The starting design is an antibody Fv modelled against a PilZ domain-containing protein from Gammaproteobacteria, where it lies across a patch of strands and their adjoining loops. The structures and binding effects described here all come from prediction, and none has been measured. Residues are numbered sequentially along each chain.

Target sequence: MRQHSRFSFRHISSIQVTNRLNGEPMGYVADLSLGGLRLVAKQPLAVGGCYEMVLHVPGHGERVRQIEAVVICQWSRKDSRRDSFEMGFALDRPSAEFTAMVAEQLPRRRKVY

Starting design: VH: QVQLQESGPGLVKPSETLSLTCTVSGFPISKSPWHWVRQAPGKGLEWLGVIDIRGPPIYNTPFTSRLTISVDTSKNQFSLKLSSVTAADTAVYYCARNYRATLGHWGQGTLVTVSS VL: EIVLTQSPDFQSVTPKEKVTITCRASQSVKASLHWYQQKPDQSPKLLIKHATTLESGIPSRFSGSGSGTDFTLTINSLEAEDAATYYCQQNRSVYWTFGQGTKLEIK

Predicted structure:
């Protein structure tokens, strides 16, 4: 529905990510798929490295859903205009909670190219 | 099953460019990062760098001025060029696949000797 | 650069004994520490990932422990085929590094 589309894009861009082990900020989600995510951050992560993430997904009202994912950094690119890094991640292993969240946010509209 | 095979000249003259290719079979090169690691005779492993087609390569600091890593998706290959070589660059060169945060698949290695 | 220092550099060992190899990082690598085995004239082989997780197909006599800066690889009952050089490797940093290696030889 119309609000679902705007809410989905707004929810994606408002998803903050923290490191599960120490709670430190890792950046925000710029894109999601069933198999991974794209992150924007102030600091680069190691390409090929493994990270445990907590995605803070806005829900109704002020509630925030916390979804854990273990991911592998596939690539990292500096954005010199914004003094930031864009990084692509793939899930290290299937995560039912992550998959369900992505499916709720991006049903048929994301699969249509 | 993933297999990696290094190829290139085994002898390179000082001051010239060392050039190697890793041919990958059983897995699309566009789907993960790929690494080069070397080992001088009788010495330990030295990480050279990593590349993924979706981003720029990352080089180990001592090599940033001399090392180029690139990918050719049409041949399912990635390559290494190391310029201005000296005897210190004599080593076995390995290519490896980044899998689950580690190097789980390695080529057999190829010895490159830098000698006049 | 994160430097990994292994100890010992070399150890002559007797079959069936317990062997311990250590790796110390110059700064915390958390759990991003991995162990490889390299037999003579062979490519390295992954043994342990994420400090403690045994790679599939590796014998259960191998184990890893530690986090942060101090890590240990243990071979609980050494077999003759375990004669090799062992390397720790970190990828907490953008720049990956290996330890200098620990060579095990059979007495």
């Amino acid at each position: 529905m119309r609000q679902h589309s705007r809410f989905s894009f707004r929810h994606i861009s408002s998803i903050q990510v923290t490191n599960r082990l120490n709670g430190e900020p890792m950046g925000y989600v710029a894109d999601l798929s069933l198999g991974g995510l794209r992150l924007v951050a102030k600091q680069p992560l190691a390409v090929g490295g493994c990270y445990e993430m907590v995605l803070h997904v806005p829900g109704h009202g002020e509630r925030v859903r916390q979804i854990e994912a273990v991911v592998i950094c596939q690539w990292s690119r500096k954005d010199s205009r914004r003094d930031s890094f864009e990084m692509g991640f793939a899930l290290d292993r299937p995560s039912a909670e992550f998959t369900a969240m992505v499916a709720e946010q991006l049903p048929r509209r994301r699969k249509v190219y | 099953q993933v297999q990696l095979q290094e190829s290139g000249p085994g002898l390179v003259k000082p001051s010239e460019t060392l050039s190697l290719t890793c041919t990958v079979s059983g897995f699309p090169i566009s789907k993960s990062p790929w690494h080069w690691v070397r080992q001088a005779p009788g010495k330990g492993l030295e990480w050279l760098g990593v590349i993924d087609i979706r981003g720029p390569p990352i080089y180990n600091t001592p090599f940033t001025s001399r090392l180029t890593i690139s990918v050719d998706t049409s041949k399912n290959q990635f390559s290494l060029k190391l310029s201005s070589v000296t005897a210190a660059d004599t080593a076995v060169y390995y290519c490896a696949r980044n899998y689950r945060a580690t190097l789980g698949h390695w080529g057999q290695g190829t010895l490159v000797t830098v000698s006049s | 650069e994160i430097v990994l220092t292994q100890s010992p550099d070399f150890q002559s060992v007797t079959p069936k004994e317990k062997v311990t190899i250590t790796c110390r990082a110059s700064q915390s690598v958390k759990a991003s520490l991995h162990w490889y085995q390299q037999k003579p004239d062979q490519s390295p082989k992954l043994l342990i990932k994420h400090a403690t997780t045994l790679e599939s197909g590796i014998p259960s006599r191998f184990s890893g422990s530690g986090s942060g800066t101090d890590f240990t690889l243990t071979i609980n009952s050494l077999e003759a085929e375990d004669a090799a050089t062992y390397y720790c490797q970190q990828n907490r940093s953008v720049y990956w590094t290996f330890g200098q290696g620990t060579k095990l030889e059979i007495k």

At the centre of the site, VH Asn98 and VL Trp96 form hydrogen bonds to the backbone of target Gly48 and Val47, respectively, while VH Pro33 and Val50 rest against target Val47. CDR-H2 meets target Gln74, Trp75 and Arg77. VH Ala101 and VL His50 lie against target Cys50, and VH Arg100 reaches target Asp92.

## Leucine at VH 98

The first mutant, VH p.Asn98Leu, replaces the CDR-H3 asparagine that lies against target Gly48 and bonds to its backbone. Computed binding goes down relative to the start. No reliable pose emerges, plausibly because leucine, although similar in size, cannot supply that hydrogen bond.

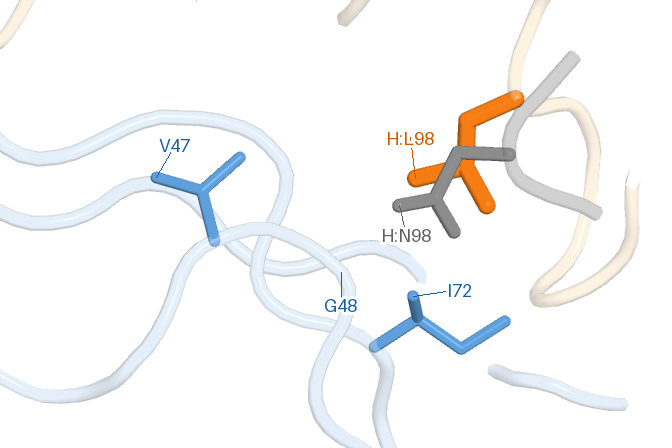
VH p.Asn98Leu is shown with the old side chain in gray, the new one in orange, and target Val47, Gly48 and Ile72 in blue. Only one of the repeated predictions is pictured each time, with dashes for its possible hydrogen bonds; the description keeps to bonds found in a majority of the models.

## Valine at VL 91

VL p.Asn91Val alters a CDR-L3 residue that only grazes target Ala46, Gly48, Gly49 and Tyr51. The mutant is inferior to the start by the score. Its placement is uncertain, and such faint contacts do not explain the loss.

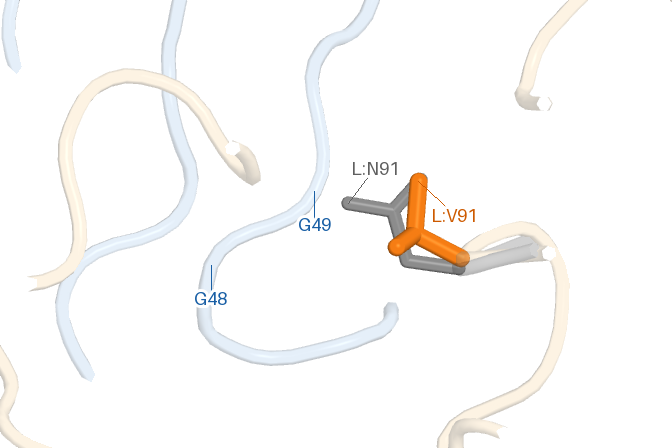
VL p.Asn91Val is overlaid on the earlier pose, with target Gly48 and Gly49.

## Leucine at VH 52

In CDR-H2, VH p.Asp52Leu replaces an aspartate resting against target Gln74 and Trp75. The modelled interaction gets weaker, so the start remains the best design so far. The complex cannot be modelled with confidence, but the position may need a compact polar group.

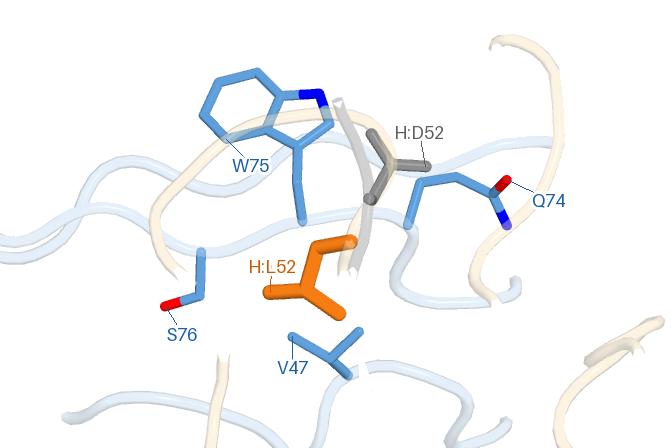
VH p.Asp52Leu is overlaid on the earlier pose, with target Val47, Gln74, Trp75 and Ser76.

## Paired edits at VH 31 and 56

VH p.Lys31Thr/p.Pro56Asn changes a CDR-H1 lysine that brushes target Gln74 and a CDR-H2 proline lying against target Arg77. Computed binding goes up sharply, and both edits are carried forward.

The new residues make only light contact, VH Thr31 with target Met1 and Gln74, and VH Asn56 with target Ser76. Nearby, however, VH Asp52 gains a hydrogen bond to the backbone of target Ser76, and VH Ile53 settles against target Gln74 with a backbone-to-backbone hydrogen bond. In exchange, VH Asp52 loses its packing with target Gln74, and VH Arg54 its backbone hydrogen bond to target Arg77. Removing the rigid proline may let CDR-H2 fit the target strand better, although this mutant alone cannot separate the edits.

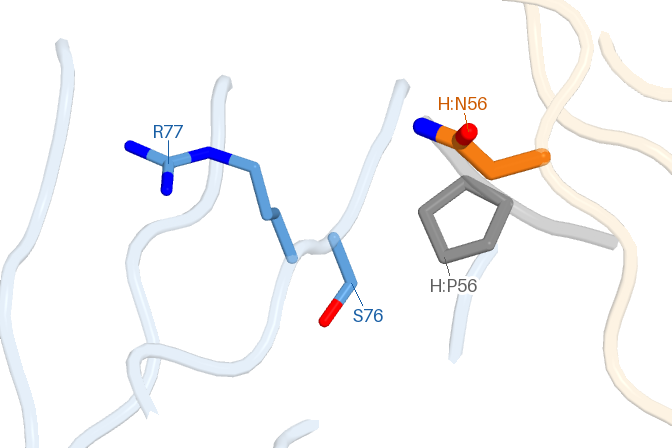
VH p.Pro56Asn is shown with target Ser76 and Arg77.

## Paired edits at VH 54 and 100

VH p.Arg54Glu/p.Arg100Tyr removes two arginines. The first lies against target Trp75, and the second now forms a salt bridge with target Asp92, close to the like charge of target Arg93. The mutant is far inferior by the score to the best design so far. VH Glu54 still contacts target Trp75 and VH Tyr100 leans on target Asp92, but the salt bridge is gone. That loss may outweigh any relief from repulsion, though the charge reversal at VH 54 could also be responsible.

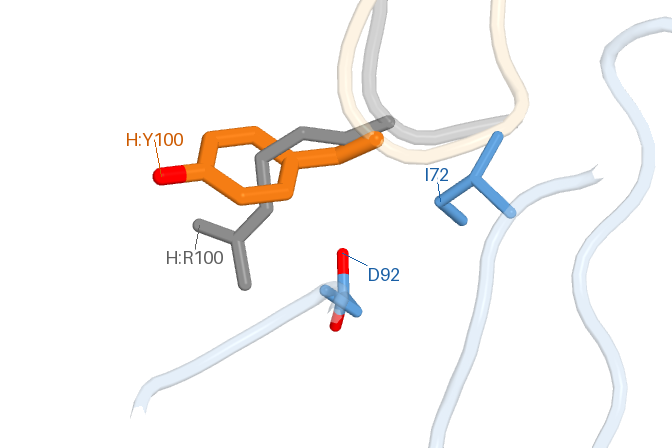
VH p.Arg100Tyr is shown with target Ile72 and Asp92.

## Asparagine at VL 31

VL p.Ala31Asn lengthens a CDR-L1 residue that has no consistent contact with the target. The modelled interaction gets stronger, and the edit is kept. The asparagine just reaches target Leu21 and Glu52, suggesting that a longer side chain engages a surface beyond the reach of alanine.

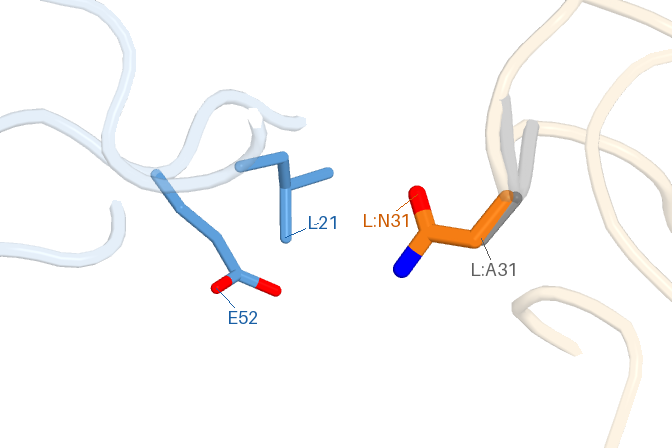
VL p.Ala31Asn is shown with target Leu21 and Glu52.

## Lysine at VH 31

VH p.Thr31Lys restores the starting residue where threonine skims target Gln74. Computed binding is essentially unchanged, and threonine stays. Lysine makes the same marginal contact, which implies that VH p.Pro56Asn supplies most of the earlier paired gain.

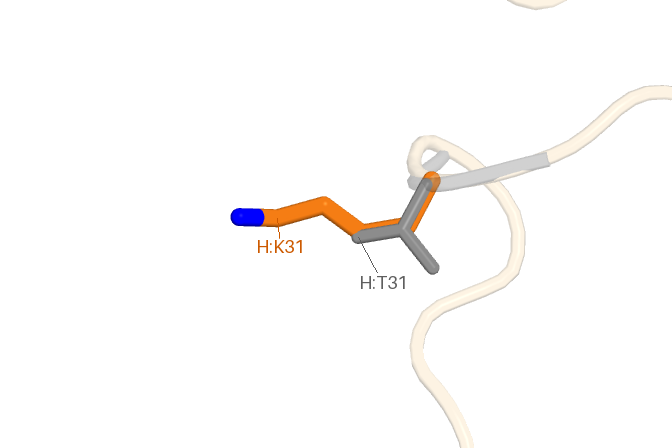
VH p.Thr31Lys is shown with no target residue near enough to draw.

## Paired edits at VH 50 and 54

VH p.Val50Trp/p.Arg54Val changes CDR-H2 residues that sit against target Val47 and Trp75, respectively. The modelled interaction gets much weaker, and no dependable pose is found. Tryptophan may be too bulky beside target Val47, or valine too short to cover target Trp75; the effects cannot be separated.

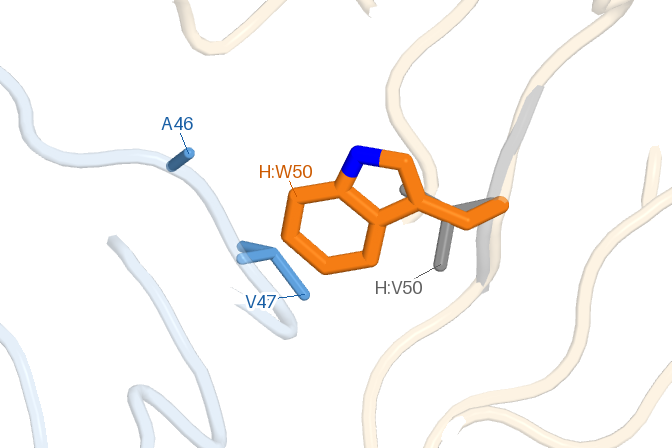
VH p.Val50Trp is overlaid on the earlier pose, with target Ala46 and Val47.

## Isoleucine at VL 32

VL p.Ser32Ile replaces a CDR-L1 serine in glancing contact with target Cys50. Computed binding goes down steeply. Isoleucine makes no lasting target contact, a change too small to explain the result, although its branched side chain might disturb the loop.

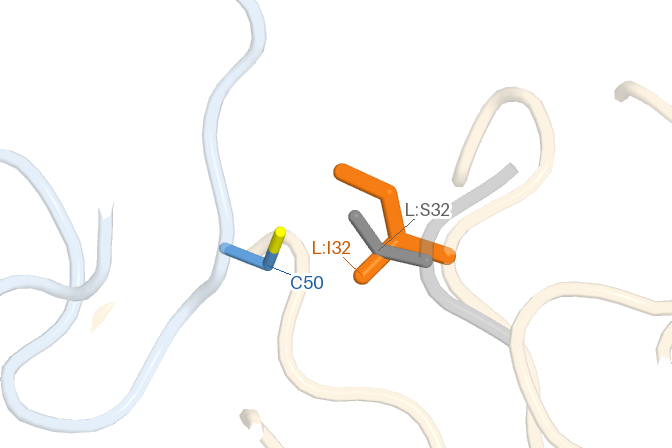
VL p.Ser32Ile is shown with target Cys50.

## Tyrosine at VL 50

In CDR-L2, VL p.His50Tyr enlarges the ring that rests on target Cys50. By the score, this mutant is far inferior. Tyrosine keeps that contact, but the hydrogen bond from VH Asp52 to target Ser76 disappears. The larger ring may shift the Fv enough to affect distant contacts.

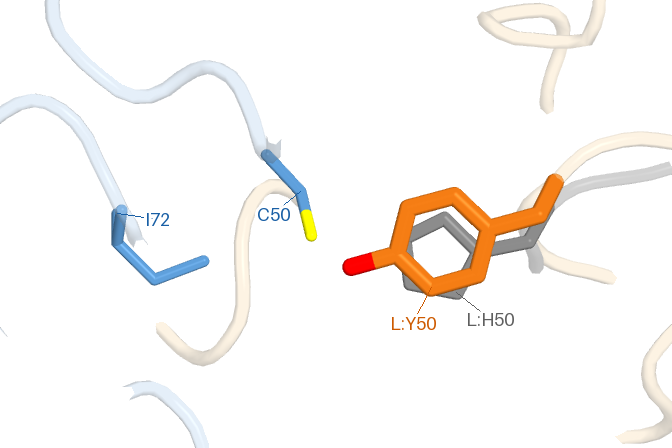
VL p.His50Tyr is shown with target Cys50 and Ile72.

## Leucine at VH 98 in a new background

VH p.Asn98Leu is now applied to the best design so far, whose asparagine still bonds to the backbone of target Gly48. Computed binding goes down by a large margin, again without a reliable pose. The contacts gained elsewhere apparently cannot substitute for this central hydrogen bond.

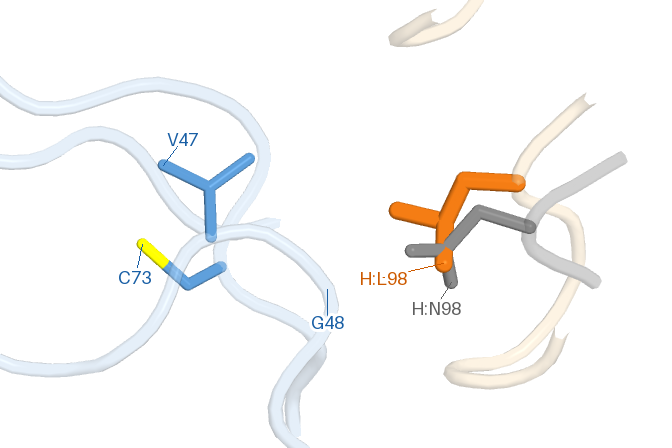
VH p.Asn98Leu is shown with target Val47, Gly48 and Cys73.

## Paired edits at VH 32 and 33

VH p.Ser32Asn/p.Pro33Gly alters CDR-H1, where the serine grazes target Gln74 and the proline presses against target Val47. The modelled interaction gets far weaker, and the Fv cannot be placed confidently. Glycine removes nonpolar surface and probably loosens the loop, but the asparagine may contribute too.

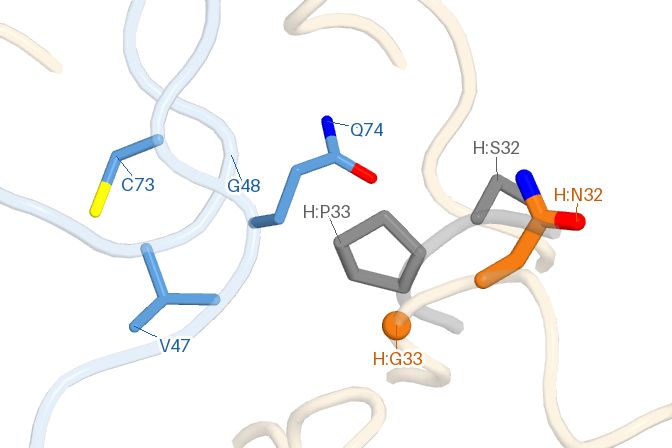
VH p.Ser32Asn/p.Pro33Gly is shown with target Val47, Gly48, Cys73 and Gln74.

## Leucine at VL 30

VL p.Lys30Leu replaces a CDR-L1 lysine that lightly touches target Leu21 and Asn22. The mutant is superior by the score and becomes the best design so far. Leucine nestles against both residues, probably because its nonpolar branches suit target Leu21 better than a flexible, charged chain does.

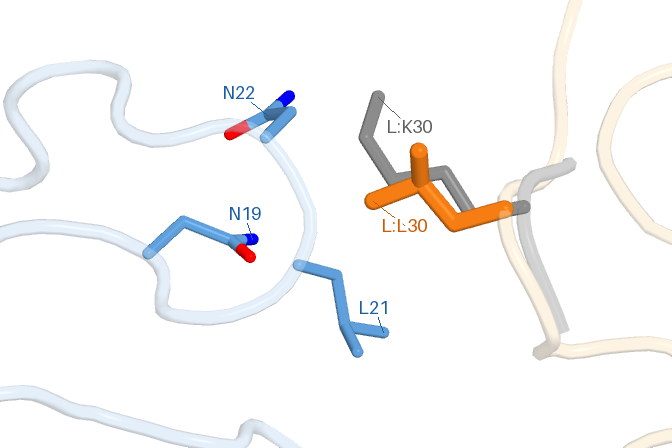
VL p.Lys30Leu is shown with target Asn19, Leu21 and Asn22.

## Tyrosine at VL 31

VL p.Asn31Tyr removes an asparagine that now forms a hydrogen bond with target Glu52. The modelled interaction holds about level, and asparagine is retained. Tyrosine lies against target Leu21 instead, so nonpolar contact seems to compensate for the lost bond.

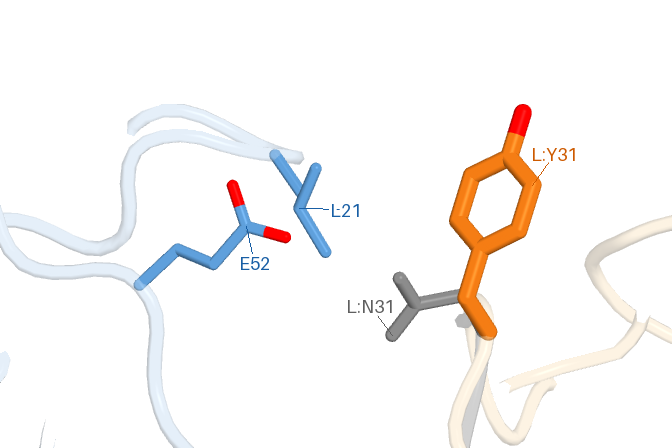
VL p.Asn31Tyr is shown with target Leu21 and Glu52.

## Tyrosines at VH 52 and VL 31

VH p.Asp52Tyr/VL p.Asn31Tyr replaces both the aspartate, which contacts target Val47 and Trp75 and bonds to the Ser76 backbone, and the asparagine bonded to target Glu52. Computed binding goes down greatly, leaving no trustworthy pose. Because the VL edit is neutral alone, VH Tyr52 is the likely cause. As with leucine there, a larger, less polar side chain seems to fit poorly beside the target strand.

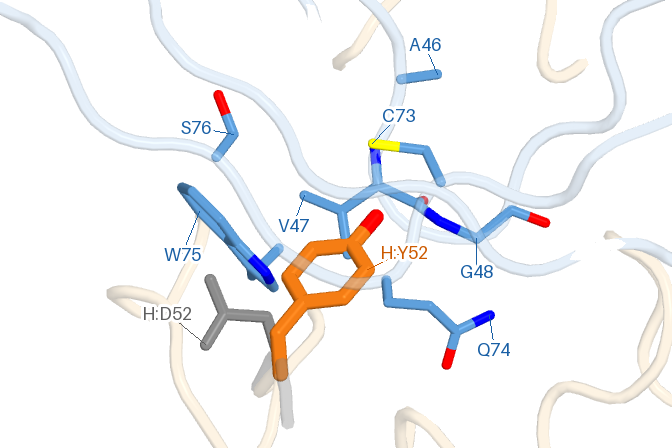
VH p.Asp52Tyr is overlaid on the earlier pose, with target residues including Val47, Gln74, Trp75 and Ser76.

## What the predictions favor

The best design overall carries VH p.Lys31Thr/p.Pro56Asn and VL p.Lys30Leu/p.Ala31Asn. It is far superior to the start by the score, and its interface is predicted with confidence.

Final design: VH: QVQLQESGPGLVKPSETLSLTCTVSGFPISTSPWHWVRQAPGKGLEWLGVIDIRGNPIYNTPFTSRLTISVDTSKNQFSLKLSSVTAADTAVYYCARNYRATLGHWGQGTLVTVSS VL: EIVLTQSPDFQSVTPKEKVTITCRASQSVLNSLHWYQQKPDQSPKLLIKHATTLESGIPSRFSGSGSGTDFTLTINSLEAEDAATYYCQQNRSVYWTFGQGTKLEIK

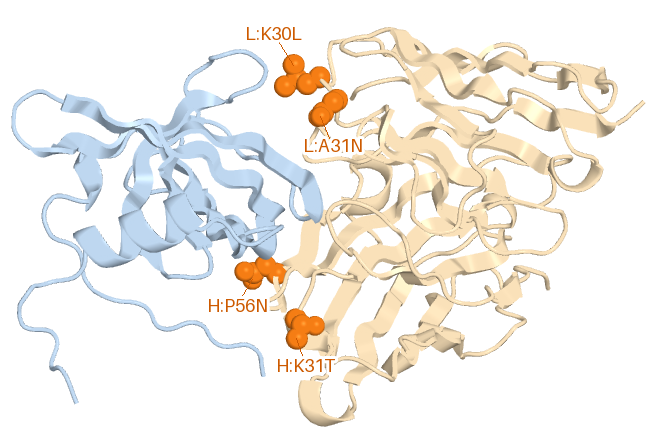
The final complex is shown with the target in pale blue, the binder in pale orange, and side chains that differ from the start as orange spheres.

The predictions favor a binder that forms hydrogen bonds to this target's backbone: VH Asn98 to Gly48, VL Trp96 to Val47, VH Asp52 to Ser76, and the main chain of VH Ile53 to Gln74. Asparagine in place of proline at VH 56 appears to permit the CDR-H2 bonds. Compact nonpolar residues, VH Pro33, Val50 and Ile58, surround target Val47, while VH Arg54 covers target Trp75 and VH Arg100 pairs with target Asp92, though their individual contributions are not isolated.

At the edge of the site, the models prefer leucine at VL 30 against target Leu21, and a side chain at VL 31 long enough to reach the target, whether asparagine or tyrosine. VH 31 accepts lysine or threonine. They disfavor hydrophobic replacements for the small polar residues at VH 52, VH 98, VL 32 and VL 91, and a larger ring in place of VL His50.